Mutating an antibody Fv against thioredoxin 2

The target is thioredoxin 2 from Pasteurellaceae.

Target sequence: MTDFPYIRDLNEHNLNEILQLSQASPLVITFYAPSHADSVAFVKTLEDYANQYQGQFVLAKVDCEKEQMVAAQFLIQALPTTYLFKEGQALDAFQGALEQATLQQRLSVILPKEEEIKFNQALDLLQVENYEQALPLLKEAWELSNQKIAILPCSMRKLISP

Starting Fv, with each chain numbered sequentially: VH: EVQLVESGGGLVQPGGSLRLSCVASGFNPLLFTMNWVRQAPGKGLEWLSYISQNGSRTYYADSVKGRFTISRDNAKNSMYLQMNSLRAEDTAVYYCVRIGPPMEGEDASDISISWGQGTLVTVSS VL: DIVMTQSPLSLPVTPGEPASISCRSSQSLLSNGYNFLDWYLQKPGQSPQLLIYLASNRASGVPDRFSGSGSGTDFTLKISRVEAEDVGVYYCMQHLNLLTFGQGTRLEIK

Structure prediction before any mutation:
Amino acid sequence: MTDFPYIRDLNEHNLNEILQLSQASPLVITFYAPSHADSVAFVKTLEDYANQYQGQFVLAKVDCEKEQMVAAQFLIQALPTTYLFKEGQALDAFQGALEQATLQQRLSVILPKEEEIKFNQALDLLQVENYEQALPLLKEAWELSNQKIAILPCSMRKLISP
Amino acid sequence: EVQLVESGGGLVQPGGSLRLSCVASGFNPLLFTMNWVRQAPGKGLEWLSYISQNGSRTYYADSVKGRFTISRDNAKNSMYLQMNSLRAEDTAVYYCVRIGPPMEGEDASDISISWGQGTLVTVSS
Amino acid sequence: DIVMTQSPLSLPVTPGEPASISCRSSQSLLSNGYNFLDWYLQKPGQSPQLLIYLASNRASGVPDRFSGSGSGTDFTLKISRVEAEDVGVYYCMQHLNLLTFGQGTRLEIK
């Protein structure tokens, strides 16, 4: 297991490393400028979402006043501009700040489903043998998936069955 | 400025081989899938091949499967089409086409999709 | 494979009159709030040029007499007043799953 800070400053030196993170974790790249107040406000909104989701996606921030080459590579024509990645694919992109309800809907394309989140939390607890806290999460994940989590080992399925 | 430039076309005999190149500039290659599309003289547009952003997935039209191989080198921002066992029916203008994430908005068309200018391949005795 | 069907395949038009081209897909092209359907014009001797992307968005530099509409499986390109420079072959293309083109509609001045 590799610990990453899930809020990153993106520059020309780490660009490809950060893009490759989208193979394992959803990635949000947002372009802003310190002199553009609306883009700064939107970055803060995205930071709040990244913290709310506790690293279930990586937020990469690009300061276009410092990183003009990166902004050019992403064809930035307006601020803010945001790209959404999952499994190595750019699935969506948008210009401008979005209100919370619209932003949540757009992010849902790349975010893990609730049952996947609970399953991953349970796996982390199982790695440290905390079965007492892992079991409720496994049961919640199984119920939310309508009992379709087929990747559980058979011994673990016995643990979460009534 | 976004640019896609095909090269490597020319005259080749039936049964021969040719390698097309598409050199891109003005964008990060990991944003885009790349495709080859051709148009035979007097005919419509025909999709030939696809390669994913990191090169891990490839697909081919039945008309070229087994004879053509798509590849990309993201360090050079380049895509290639290796064409083997060429036939007269492969005579066409060949285009590279990049496809990015969907984006609506003012002047967002270049982010979504763009085409090169084309390179002519002639297969003739 | 997603099959794209254009109609008409030949469209003679009097200058100044409207024109309309239909494109139908074998599967819905609507995904995640987008219709993955573009329109192209290929003028004689030229490569295809983008007119409309994502069903209804005009590409940069395209005159406002061109408009696209439709959703799901049925799409329409309209030219409100045809000009001589609009002569060429019009293609629809889907890019939801790989790429597939319509057969083309040849627009000619009669």

All structures and binding effects here are computed, and none is measured.

The first candidate is heavy-chain N28E + L30Y + L31M. N28 hydrogen-bonds to target Q73, L30 rests on target L19, and L31 sits against target F74, Y83 and F85. On this prediction, the mutations would make binding much weaker than in the starting design, our baseline. No reliable complex emerges. A longer charged residue and a bulky ring may not fit this stretch, but their effects can't be separated.

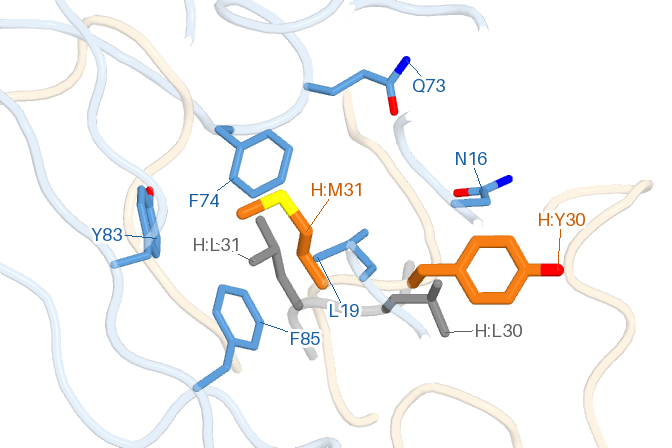
Heavy-chain L31M and L30Y overlaid on the baseline pose near target L19, F74, Y83 and F85, with old side chains gray, new ones orange and target residues blue. Dashes in these pictures mark polar contacts in a single prediction; the text follows the consensus of the predictions, so the two can differ.

Next is heavy-chain L30F + F32S + P102V. L30 contacts target L19, F32 grazes target L75, and P102 lies on target D92 while pairing backbones with A93. This is likely a poorer binder than the baseline. F30 keeps L19 and adds target G88, but S32 has no lasting contact and V102 only brushes A93. Light-chain Y34 also loses D92. Perhaps proline's rigidity helps hold CDR-H3 along this target strand.

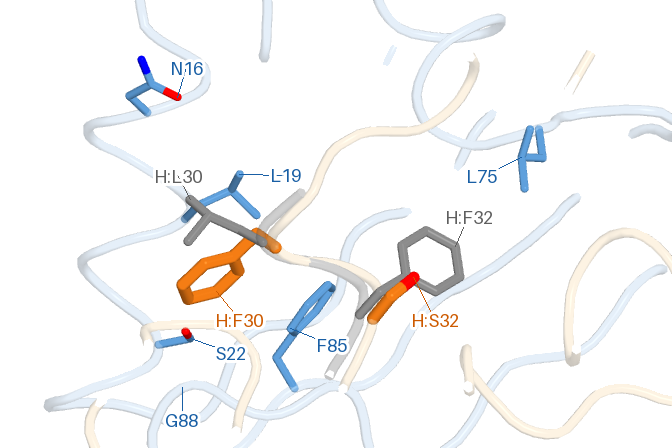
Heavy-chain L30F and F32S near target L19, L75 and G88.

Heavy-chain G105E + E106I comes with light-chain Y34A. G105 and E106 skim target Q95, with E106 also near Q77, while Y34 hydrogen-bonds to target D92 and R106. With these mutations, the complex is predicted to form far less readily, and its geometry is uncertain. Alanine can't supply those hydrogen bonds, though losing a flexible glycine could matter too.

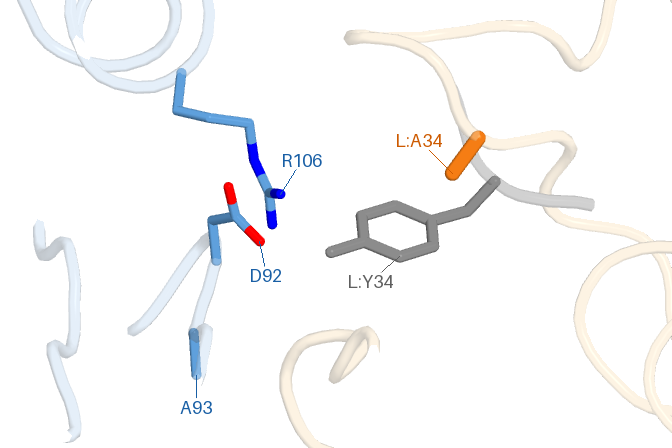
Light-chain Y34A near target D92, A93 and R106.

Now take heavy-chain Q53T + D107T + light-chain Y34K. Q53 leans on target Q89, D107 grazes target Q77, and Y34 links to target D92 and R106. In the model, this combination favors binding and becomes the baseline. T53 hydrogen-bonds to the target's G88 backbone, and T107 to its Q95. K34 forms a salt bridge with D92 and a hydrogen bond to the target's A93 backbone. These gains plausibly outweigh lysine's proximity to positive R106 and the loss of some contacts from heavy-chain P101 and P102.

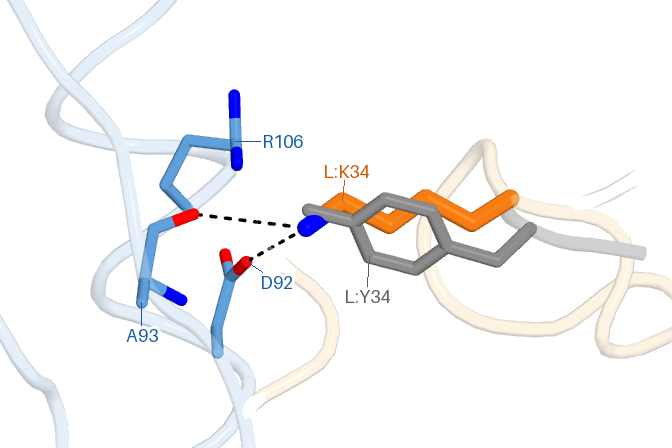
Light-chain Y34K near target D92, A93 and R106.

Then comes heavy-chain L31Q + T33Y + light-chain N32G. L31 occupies the target's aromatic patch at F74, Y83 and F85, T33 brushes target Q89, and N32 rests on target V109. Predicted affinity stands far below the baseline's, with no dependable binding mode. A polar amide probably suits those rings poorly, although either accompanying mutation could contribute.

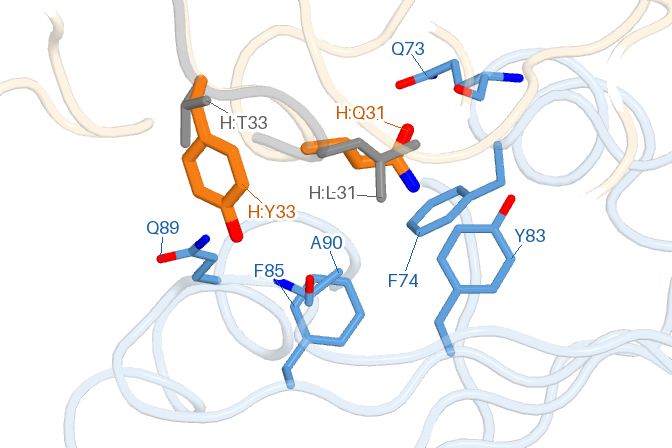
Heavy-chain L31Q and T33Y overlaid on the baseline pose near target F74, Y83, F85 and Q89.

Heavy-chain F27L changes a CDR-H1 residue lying against target L75. By this calculation it would make binding stronger, so it joins the baseline. Leucine keeps the L75 contact. Heavy-chain N28 gains a hydrogen bond to target N16, heavy-chain R57 gains one to the target's E87 backbone, and heavy-chain I111 moves from L75 to target Y83. The smaller hydrophobe may let the surrounding loops settle better.

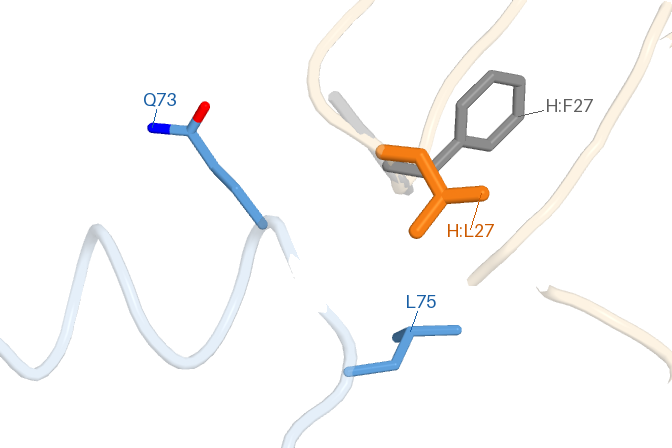
Heavy-chain F27L near target Q73 and L75.

Consider heavy-chain T53S + N54W + light-chain N32Q. T53 bonds to the target's G88 backbone, N54 skims its Q20 and Q23, and N32 contacts its V109. This is likely a much poorer binder than the baseline, and the model can't place it with confidence. Tryptophan might crowd the target helix, but no contacts are available to test that.

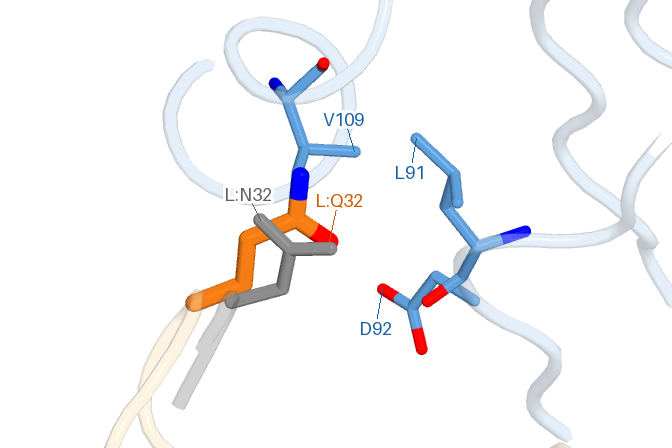
Light-chain N32Q overlaid on the baseline pose near target L91, D92 and V109.

Heavy-chain N54Y alone replaces the asparagine at the edge of target Q20 and Q23. With it, the complex is expected to form far less readily. No trustworthy structure results, so the cause is unclear, but the ring seems poorly accommodated in this background.

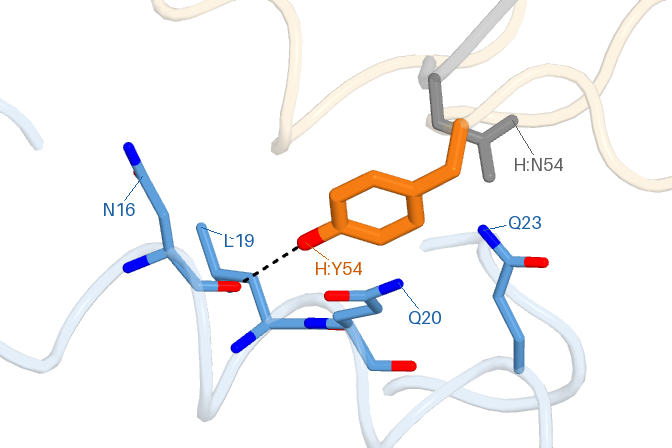
Heavy-chain N54Y near target L19, Q20 and Q23.

Light-chain K34Y restores tyrosine where lysine pairs with target D92 and bonds to the A93 backbone. Computationally, it strongly disfavors binding, leaving no well-defined complex. This isolates position 34: lysine is preferred in this baseline, probably because a hydroxyl can't replace its charge pairing with aspartate.

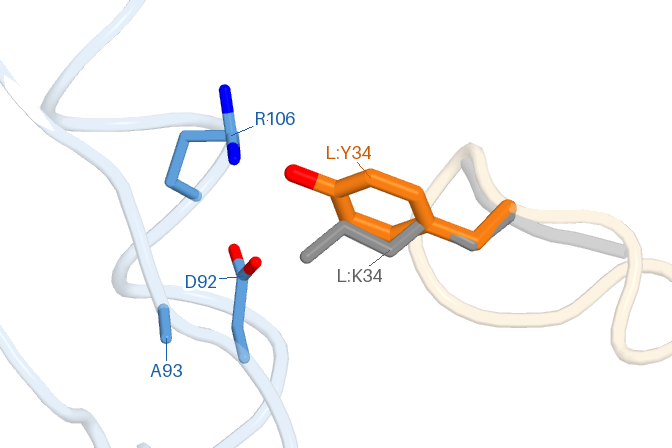
Light-chain K34Y overlaid on the baseline pose near target D92, A93 and R106.

Another candidate is heavy-chain L31I + T53E + I111F. Here L31 touches target F74 and F85, T53 bonds to the target's G88 backbone, and I111 meets its Y83. Computed affinity falls far below the baseline's, and the docking is unreliable. Isoleucine branches closer to the backbone, glutamate lacks threonine's hydrogen-bond donor, and phenylalanine adds bulk, so any of them could interfere.

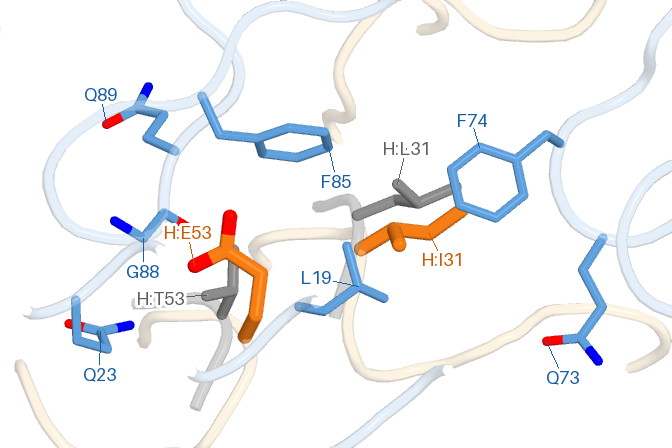
Heavy-chain L31I and T53E overlaid on the baseline pose near target F74, F85 and G88.

Next comes heavy-chain T53Q + N54Y + T107D. T53 bonds to the target's G88 backbone, N54 brushes its Q20 and Q23, and T107 now hydrogen-bonds to its Q77. On this prediction, the set would make binding stronger, and it becomes the baseline. Y54 hydrogen-bonds to the target's L19 backbone and lies against Q23 and G88. Q53 returns to target Q89, and D107 only grazes Q77. Heavy-chain L31 regains target Y83 and I111 regains L75, while the bonds to target N16 and E87 disappear.

Since N54Y alone is predicted to hurt, its effect depends on the two reversions. Position 53 is the likelier influence, because trading G88 for Q89 may free room for the neighboring ring.

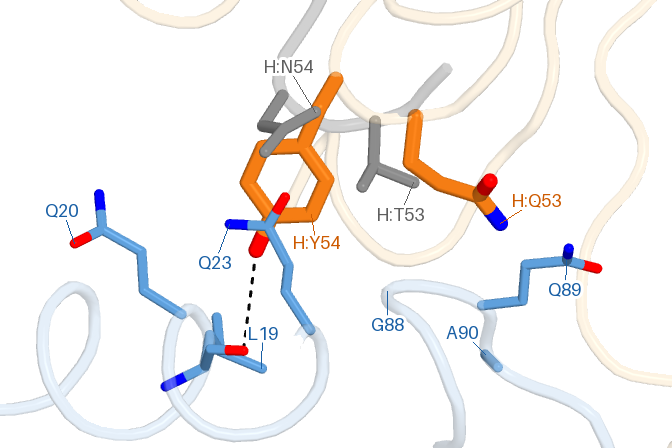
Heavy-chain N54Y and T53Q near target L19, Q23, G88 and Q89.

Heavy-chain L31Y + I111A comes with light-chain K34Y. L31 contacts target F74, Y83 and F85, I111 touches target L75, and K34 pairs with target D92. This is likely a far poorer binder than the baseline, with no convincing placement. Removing the salt bridge may suffice, given the earlier K34Y result, though crowding at 31 and lost packing at 111 could add to it.

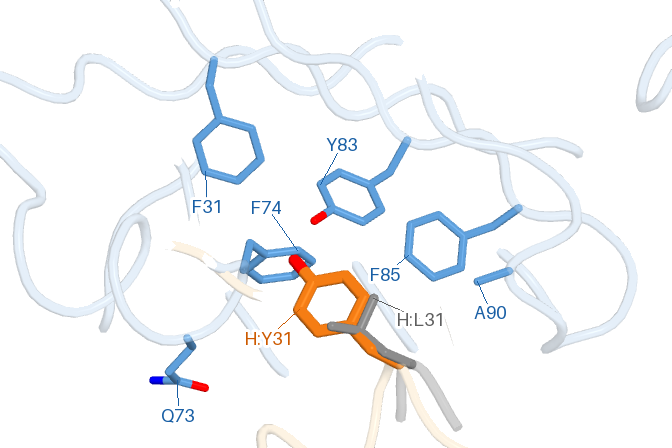
Heavy-chain L31Y overlaid on the baseline pose near target F74, Y83 and F85.

Now consider heavy-chain L27N + N28Q + Q53Y. L27 rests on target L75, N28 bonds to target Q73, and Q53 contacts target Q89. The modelled complex forms far less readily, and the antibody shifts position. Y53 reaches target L19, F85 and G88 and hydrogen-bonds to S22, but N27 and Q28 have no stable contacts. Heavy-chain L30 loses L19, and heavy-chain Y54 trades Q23 and G88 for packing on L19. The new contacts apparently can't compensate for a loosened CDR-H1.

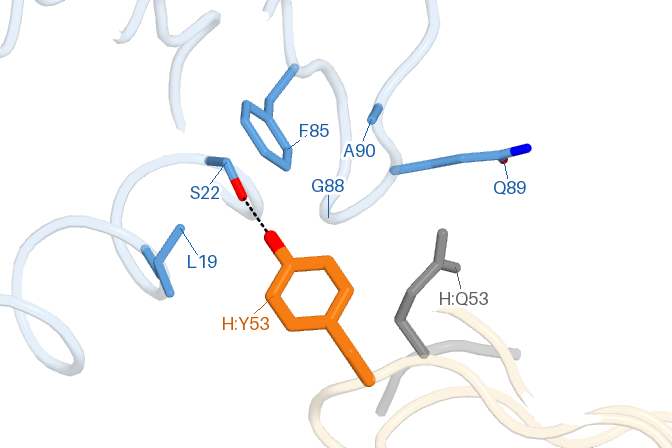
Heavy-chain Q53Y near target L19, S22, F85 and G88.

Take heavy-chain L27F + L30I + P102D. The leucines touch target L75 and L19 respectively, and P102 lies on target L91 and D92. This set is predicted to strongly disfavor binding, and its pose is unresolved. It undoes the helpful F27L and puts a negative charge near D92, both plausible costs.

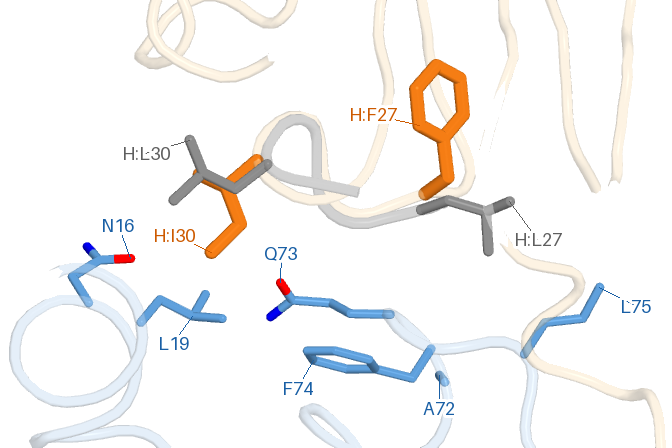
Heavy-chain L30I and L27F overlaid on the baseline pose near target L19 and L75.

Heavy-chain L27A + N28D + L31I alters the residues meeting target L75, Q73 and the aromatic patch, respectively. Expected affinity stands far below the baseline's, without a credible complex. Alanine shortens the hydrophobic reach, aspartate removes an amide donor and isoleucine changes the shape, but none is tested alone.

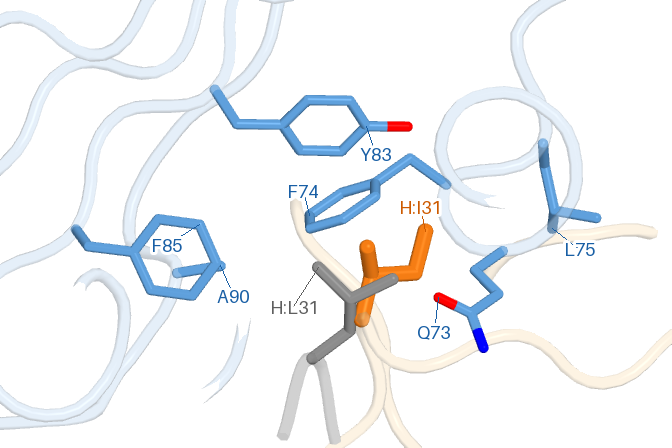
Heavy-chain L31I near target F74, Y83 and F85.

The best design carries heavy-chain F27L + N54Y + light-chain Y34K. It is predicted to bind far better than the start, with a confidently modelled interface.

Final Fv: VH: EVQLVESGGGLVQPGGSLRLSCVASGLNPLLFTMNWVRQAPGKGLEWLSYISQYGSRTYYADSVKGRFTISRDNAKNSMYLQMNSLRAEDTAVYYCVRIGPPMEGEDASDISISWGQGTLVTVSS VL: DIVMTQSPLSLPVTPGEPASISCRSSQSLLSNGKNFLDWYLQKPGQSPQLLIYLASNRASGVPDRFSGSGSGTDFTLKISRVEAEDVGVYYCMQHLNLLTFGQGTRLEIK

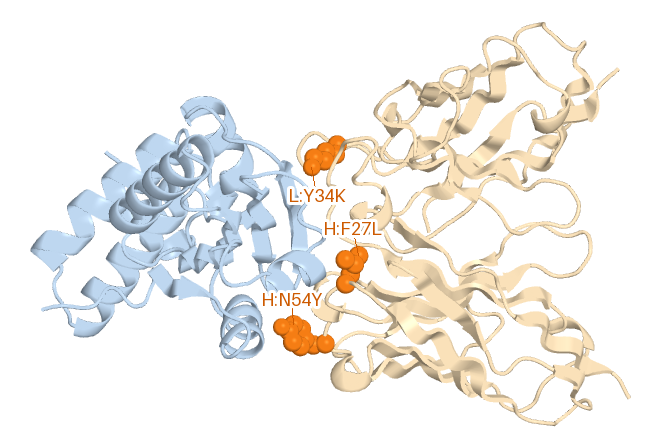
The whole final complex, with the target pale blue, the binder pale orange and side chains that differ from the start as orange spheres.

The predictions favor medium-sized hydrophobes on this target's nonpolar spots: heavy-chain L27 and I111 on L75, L30 on L19, and L31 on F74, Y83 and F85. Heavy-chain N28 supplies a short amide for target Q73, and heavy-chain P101, P102 and M103 cover the target's Y83 and its strand from A90 to Q95. Target D92 is best met by a positive partner, light-chain K34, with light-chain N32 resting on target V109. Heavy-chain Y54 suits the pocket by target L19, Q23 and G88 when heavy-chain Q53 and D107 are present.

The predictions argue against losing the D92 salt bridge, restoring phenylalanine at heavy-chain 27, or placing a large ring at heavy-chain 54 beside T53. Replacing heavy-chain N28, L30, L31 or P102 also looks risky, though that evidence comes only from combined mutations.